Student: How can one nanobody satisfy a site where greasy helical side chains lie beside charged groups and exposed backbone? The protein is a BetR N-terminal domain-containing transcription regulator from Nocardioidaceae.

Target: MLVGMNTFHAAAEAVAGEVRAEMARQRKTQAELATILGTTTATAGRRLDGSVPFDVVELCMVAGWLGTSPDRFTATLPTVAAS

Starting nanobody: EVQLAESGGGLVEPGGSLRLSCAASGRTFSIPLMGWGRQAPGKQRELVATISRNGYTFYVDSVKGRFTISRDNAKNTVYLQMNSLKPEDTAVYYCNARSLEDDDGSTSSWGQGTQVTVSS

Structure prediction before any mutation:
């Protein structure tokens, strides 16, 4: 599928927004996210601000940590990009 | 570039056990996320389990309680202990290594796969 780079960035930002919203509801921190992903707080922050996309493996880790499904974070994306 | 070598697949009867191993090479420090995916004939590859270098784990629901993922950070090696195997677990199992880079996003490598067949 040939999808423009702006479409990928918009999807990444939308996913990051949903993750941030769920973390806020549960009072989870960026430092905790870094720990579950095995990375630094700065690297986790780039996922959370959408400048670097979460991939599917990272989203599964995050979803498991937050007690939800990865689909929760992608529900607002166009089905073409998600499928 | 990370190179991945899986081993441990085979043919087992339902209820049996197998232990998969995957060694990663080409990096000098432990990999942030390692894990396993699987692909059954005619299906898309799906995630099975993943483990962070800090020991946090994720499992898909269909394998919880039966599969255990673990890792040896010094060897960059990930293991999957598969117990109580069922015919629906039949698939090629692929090792995955994922680095979370600061500038370019995550990089992901998959191995060549090892066949697991569960049949009576």

Tutor: It must cover the nonpolar surface while giving buried polar groups partners. All structures and binding changes here are computed, not measured. Numbering runs sequentially along each chain, with no antibody scheme. Mutations are always in the nanobody, and the parent is the best design so far.

Student: What does Ser52→Glu + Phe58→Leu in CDR2 do?

Tutor: Predicted affinity decreases sharply, and no reliable binding pose emerges. In the parent, Ser52 grazes target residues 35–38 and Met61, while Phe58 rests on the target's Cys60, Met61 and Gly64. Glutamate may crowd a charge into the first spot, and leucine may cover the second poorly.

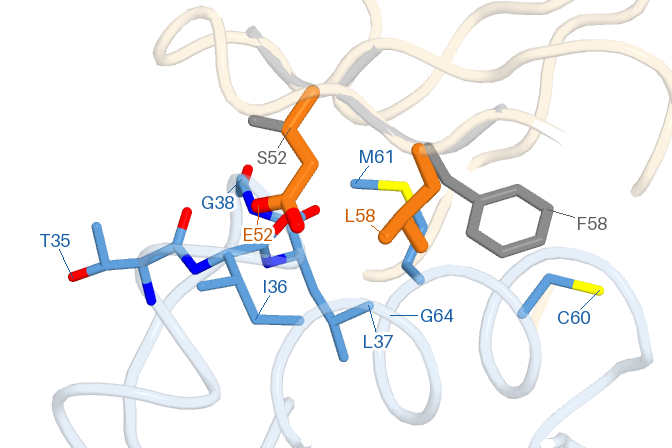
Ser52→Glu + Phe58→Leu overlaid on the parent's pose near target residues 35–38, Cys60, Met61 and Gly64, with old side chains gray, new ones orange and target residues blue. The close-ups each come from a single predicted structure, whose polar contacts are dashed; the text counts only contacts that most of the models share.

Student: And Asn54→Ala + Phe58→Thr?

Tutor: Again predicted affinity decreases steeply, with the pose uncertain. Asn54 lies against target Thr35. Both replacements are smaller, and threonine probably cannot span the helix surface as a ring does.

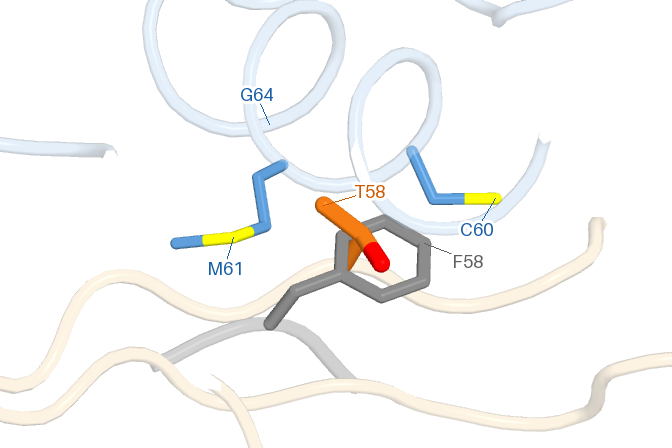
Phe58→Thr beside target Cys60, Met61 and Gly64.

Student: What about Ser52→Asn + Gly105→Asp?

Tutor: Predicted affinity decreases. Gly105, in CDR3, only brushes target Arg47 and Val52. Both small residues grow, perhaps beyond the room available, but no dependable pose shows which matters.

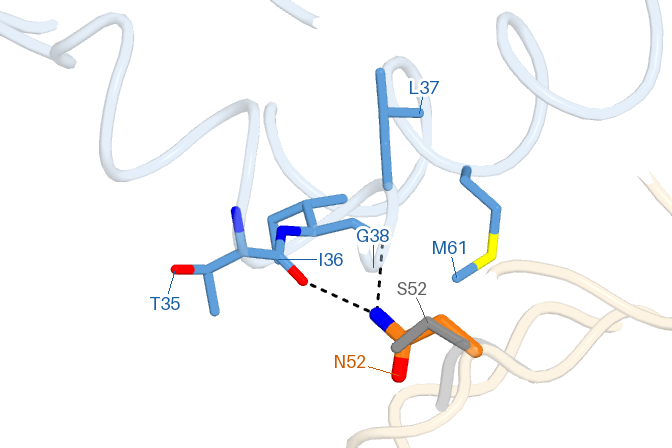
Ser52→Asn near target residues 35–38 and Met61.

Student: Ser52→Arg + Asp102→Ala?

Tutor: There is a large decrease in predicted affinity, and no settled pose. Asp102 hardly reaches target Val52, so I suspect the long arginine, placed where serine sits close to the target's backbone.

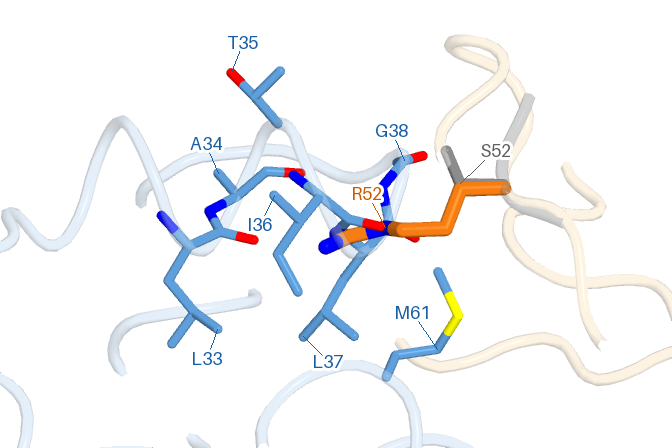
Ser52→Arg overlaid on the parent's pose near target residues 33–38 and Met61.

Student: How does Ser52→Thr + Tyr56→Asn fare?

Tutor: Predicted affinity decreases greatly, leaving the placement unclear. Threonine keeps the hydroxyl but adds a branch, while asparagine removes the ring lying on target Ile36. Either could be costly.

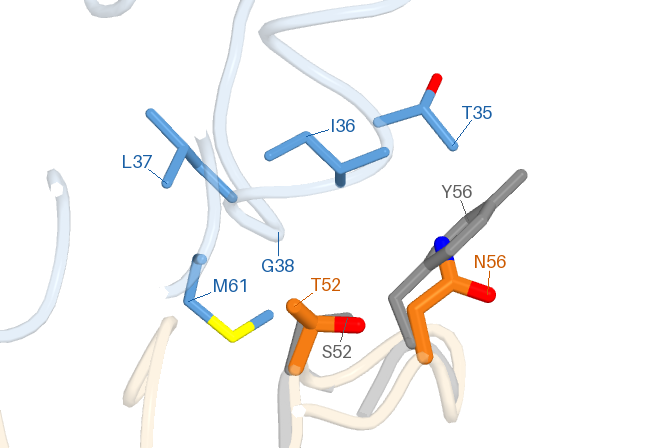
Ser52→Thr + Tyr56→Asn overlaid on the parent's pose near target residues 35–38 and Met61.

Student: Next, Tyr56→Leu + Ser106→Thr?

Tutor: This mutant's predicted affinity decreases, and its pose is unreliable. Ser106, in CDR3, hydrogen-bonds to target Arg47 and Glu58. Threonine could do likewise, so losing tyrosine's flat face against target Ile36 seems the likelier cause.

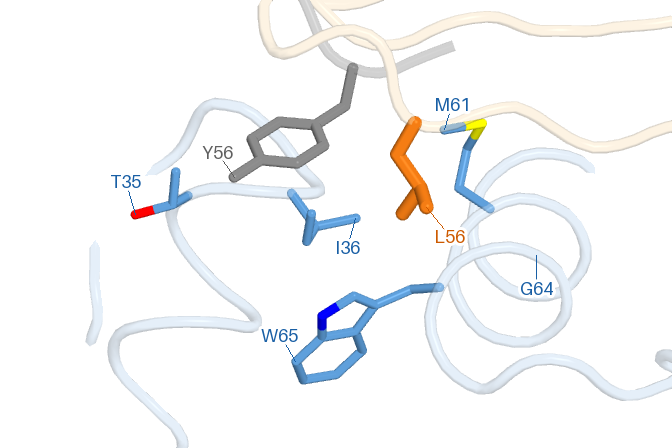
Tyr56→Leu near target Ile36, Met61 and Trp65.

Student: What happens with Leu33→Glu + Tyr56→Asp?

Tutor: Predicted affinity decreases by a wide margin, with no convincing complex. The nanobody's Leu33, in CDR1, nestles against target Leu37, Glu58 and Met61. Two hydrophobic contacts become acids, one probably repelled by Glu58.

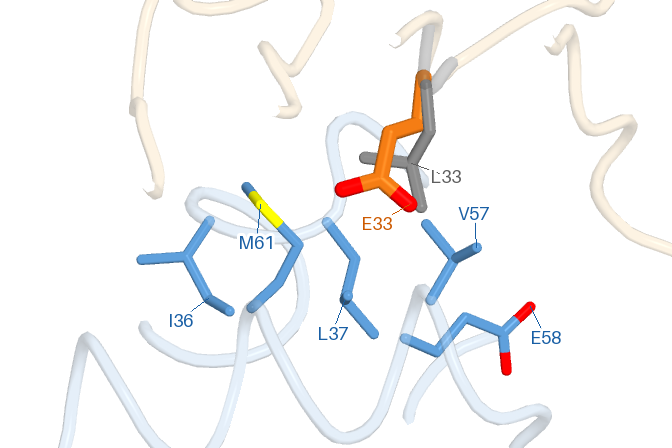
Leu33→Glu overlaid on the parent's pose near target Leu37, Glu58 and Met61.

Student: And Pro32→Val + Ser106→Trp?

Tutor: Predicted affinity decreases. Val32 presses on target Gly38, which proline only skims. Trp106 leans on and hydrogen-bonds to target Glu58 but loses Arg47. The nanobody's Asn54 gains a backbone hydrogen bond to target Thr35, and Asp104 a salt bridge to target Arg46. However, Leu33 and Leu100 leave target Leu37, and Thr50 leaves target Val57. That lost packing may outweigh the gains.

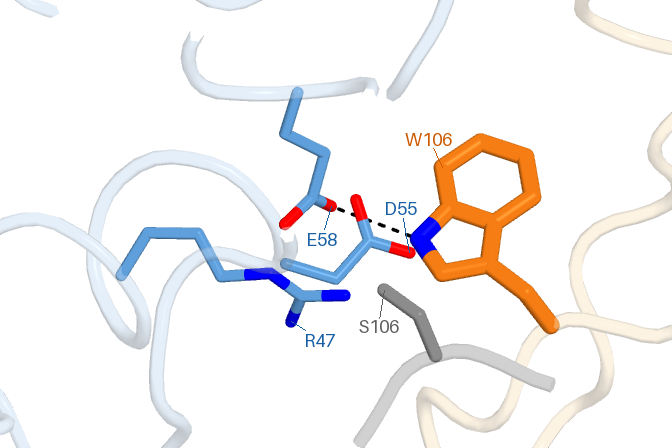
Ser106→Trp near target Arg47, Asp55 and Glu58.

Student: Ser52→Ala + Asp102→Glu?

Tutor: A decrease in predicted affinity follows, without a trustworthy pose. Alanine cannot be too bulky, so serine's hydroxyl may matter as well as its size. The longer acid at 102 could also contribute.

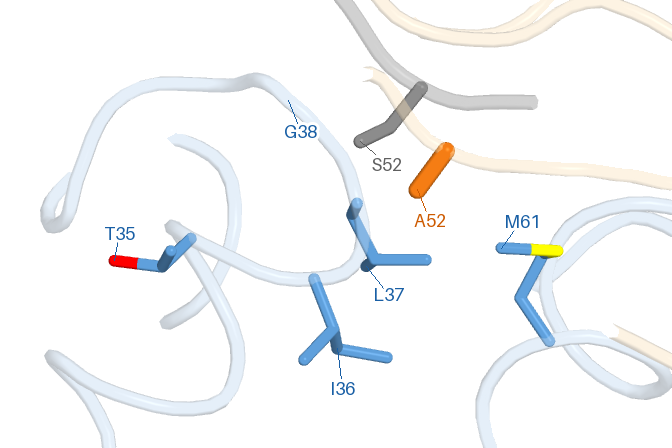
Ser52→Ala near target residues 35–38 and Met61.

Student: What of Glu101→Gly + Ser106→Tyr?

Tutor: Predicted affinity increases, and this becomes the parent. Glu101 only grazes target Thr43, and glycine makes no lasting contact. Tyr106 lies across target Asp55 and Glu58, keeping the hydrogen bond to Glu58 but not Arg47. Asp104 now engages target Thr43 and forms a salt bridge with Arg46, while Leu100 leaves target Leu37, Thr39 and Glu58. Glycine may let CDR3 resettle, though neither mutation is isolated.

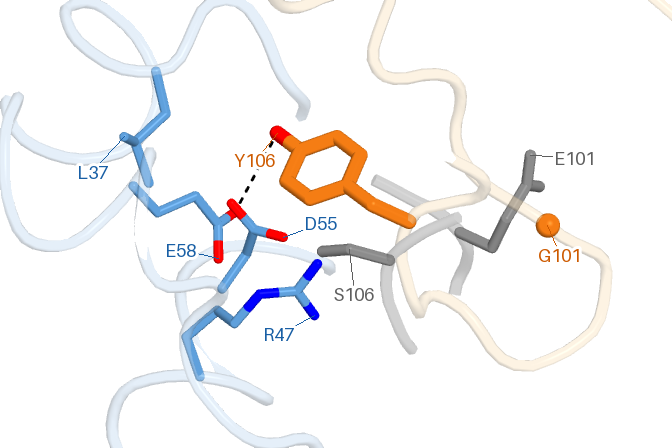
Glu101→Gly + Ser106→Tyr near target Leu37, Arg47, Asp55 and Glu58.

Student: From that parent, Arg53→Phe + Leu100→His?

Tutor: Predicted affinity decreases heavily, and the pose becomes uncertain. Arg53 hydrogen-bonds to the backbone of target Gly38, which a phenylalanine side chain cannot do. Histidine also puts a polar ring where Leu100 now meets target Thr43.

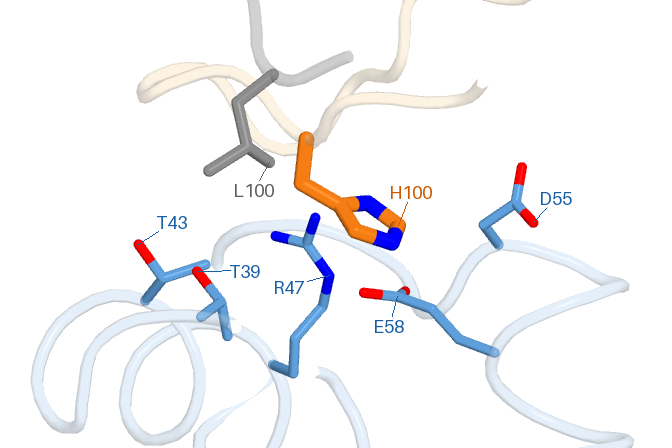
Leu100→His overlaid on the parent's pose near target Thr39, Thr43, Arg47, Asp55 and Glu58.

Student: How about Phe58→Leu + Ser108→Met?

Tutor: The decrease in predicted affinity is large, with no clear pose. Ser108 scarcely meets the target's terminal Ser83, whereas Phe58 covers target Cys60 and Met61. Leu58 has now fared badly with two different partners, suggesting a need for the ring.

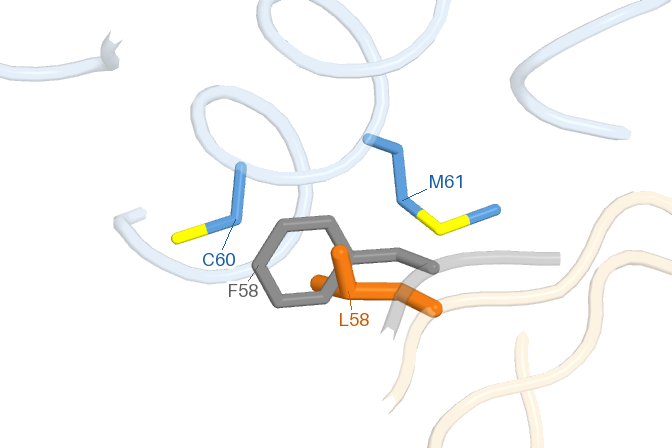
Phe58→Leu beside target Cys60 and Met61.

Student: Pro32→Trp + Thr50→Phe?

Tutor: Predicted affinity decreases drastically, and no pose is credible. Pro32 now sits against target Gly38, and Thr50, in CDR2, against target Val57 and Met61. Big rings at such close contacts probably hold the surfaces apart.

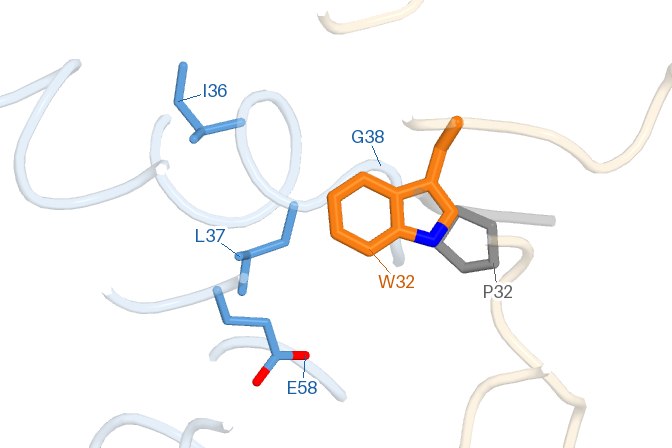
Pro32→Trp near target Ile36, Leu37, Gly38 and Glu58.

Student: And Phe29→Ser + Ser30→Asn in CDR1?

Tutor: Here predicted affinity increases, giving a new parent. Neither position contacts the target steadily, before or after, and the nanobody's Trp110 loses its contact with target Ser83. The contacts don't explain the gain.

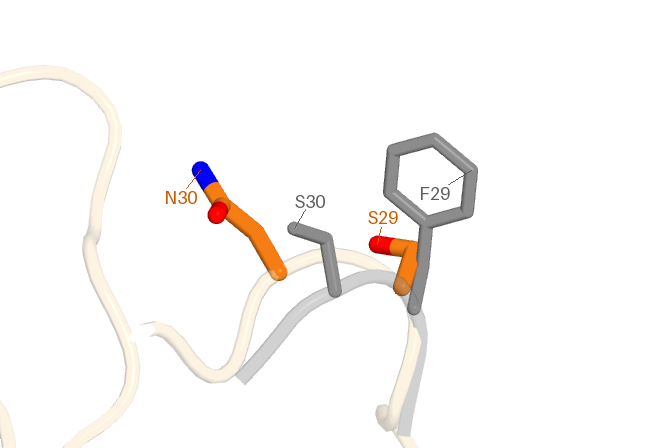
Phe29→Ser + Ser30→Asn, with no target residue close enough to draw.

Student: What does Leu33→Gly + Asp104→Thr do?

Tutor: Predicted affinity decreases sharply, with no dependable pose. Glycine removes the side chain that meets target Leu37, Glu58 and Met61. Asp104 touches target Val52, hydrogen-bonds to Thr43 and, through backbone, to Arg47, and pairs with Arg46. Neutral threonine cannot make that salt bridge, so two anchors are probably weakened together.

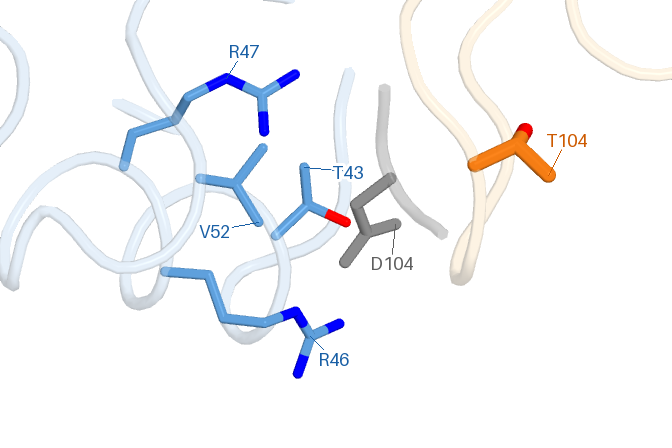
Asp104→Thr overlaid on the parent's pose near target Thr43, Arg46, Arg47 and Val52.

Student: Asp104→Ser + Tyr106→Thr?

Tutor: Predicted affinity decreases. Ser104 only brushes target Arg47 and Val52, giving up Thr43 and Arg46. Thr106 hydrogen-bonds to target Arg47 and Glu58 and touches Asp55. Leu100 regains target Leu37 and Glu58, but Pro32 and Ser52 lose packing, and Asn54 trades its hydrogen bond to target Thr35 for simple contact. Losing aspartate's network is the likeliest cost.

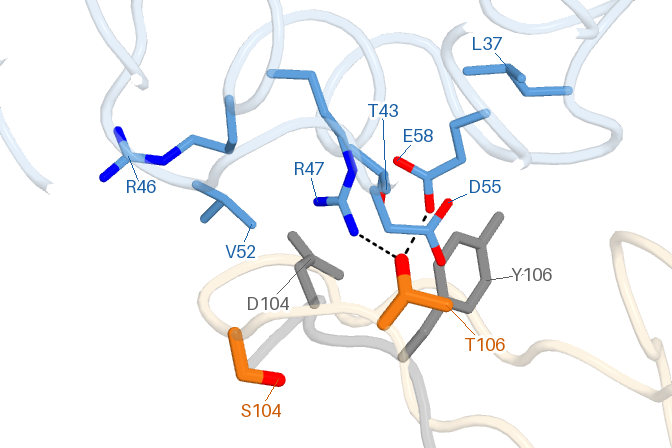
Asp104→Ser + Tyr106→Thr near target Thr43, Arg46, Arg47, Val52, Asp55 and Glu58.

Student: What about Phe58→Tyr + Tyr106→Thr?

Tutor: Predicted affinity increases, so both mutations are carried forward. Tyr58 keeps target Cys60 and Met61 and also reaches Gly64. Thr106 stays on target Asp55 and hydrogen-bonds to Arg47 instead of Glu58, while Ser52 stops packing against target Leu37. Wider helix coverage may help, but the credit belongs to the pair.

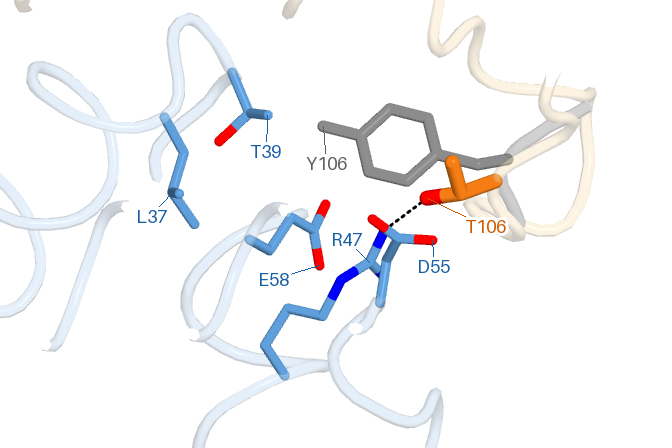
Tyr106→Thr near target Leu37, Thr39, Arg47, Asp55 and Glu58.

Student: And Tyr58→Phe + Thr106→Ser?

Tutor: Restoring these starting residues decreases predicted affinity greatly. Phe58 retains only target Cys60. Ser106 hydrogen-bonds to target Arg47 and Glu58 but leaves Asp55, and Asp104 slips off target Val52. An extra hydrogen bond apparently fails to repay the lost packing.

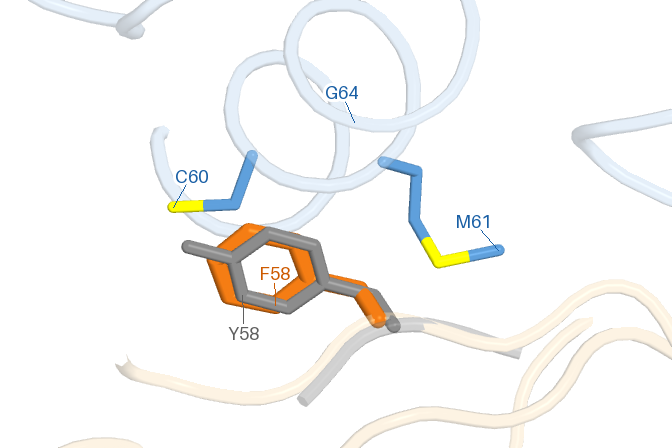
Tyr58→Phe beside target Cys60, Met61 and Gly64.

Student: Asp103→Asn + Asp104→Glu?

Tutor: Predicted affinity decreases steeply. Position 103 just skims target Val52 either way. Glu104 keeps the bonds to target Thr43, Arg46 and Arg47, and leans on Arg46 instead of Val52. So little change hardly explains the drop, though the longer side chain or the lost charge at 103 might unsettle the loop.

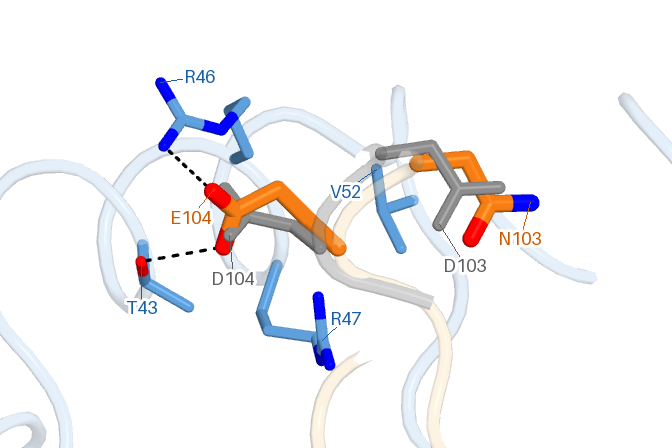
Asp103→Asn + Asp104→Glu near target Thr43, Arg46, Arg47 and Val52.

Student: Which design comes out best overall?

Tutor: The one carrying Phe29→Ser + Ser30→Asn + Phe58→Tyr + Glu101→Gly + Ser106→Thr. Its predicted affinity is far above the starting design's, and its interface is modelled with confidence.

Final nanobody: EVQLAESGGGLVEPGGSLRLSCAASGRTSNIPLMGWGRQAPGKQRELVATISRNGYTYYVDSVKGRFTISRDNAKNTVYLQMNSLKPEDTAVYYCNARSLGDDDGTTSSWGQGTQVTVSS

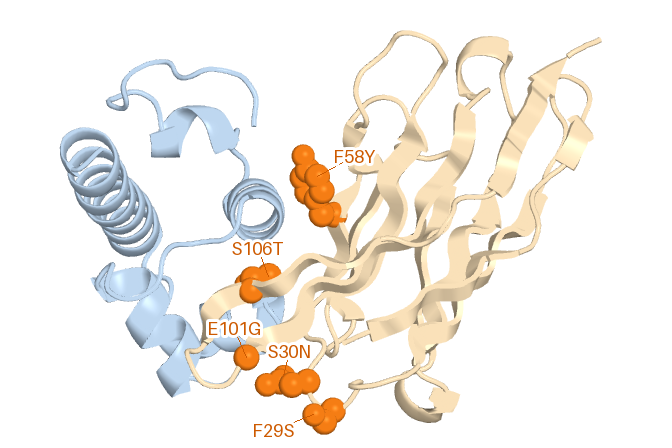
The final complex, with the target pale blue, the nanobody pale orange and side chains that differ from the start as orange spheres.

Student: So what does this target want from a binder?

Tutor: The predictions favor close packing over the target's Ile36, Leu37, Val57, Cys60, Met61, Gly64 and Trp65. The nanobody supplies it with aromatic Tyr56 and Tyr58, aliphatic Leu33 and framework Leu47, and compact Thr50, with Pro32 against target Gly38 and Thr39.

The target's backbone at Ile36, Gly38 and Thr35 takes hydrogen bonds from Ser52, Arg53 and Asn54 respectively. In CDR3, Arg98 pairs with target Asp55, Asp104 pairs with target Arg46 and bonds to Thr43 and Arg47, and Thr106 bonds to target Arg47. Position 106 tolerates more than one size, depending on its companions.

Because mutations come in pairs, blame at any single position is an inference. Still, the predictions argue against replacing Ser52 or Asp104, removing the rings at 56 and 58, putting an acid or glycine at 33, and adding large rings at 32 and 50.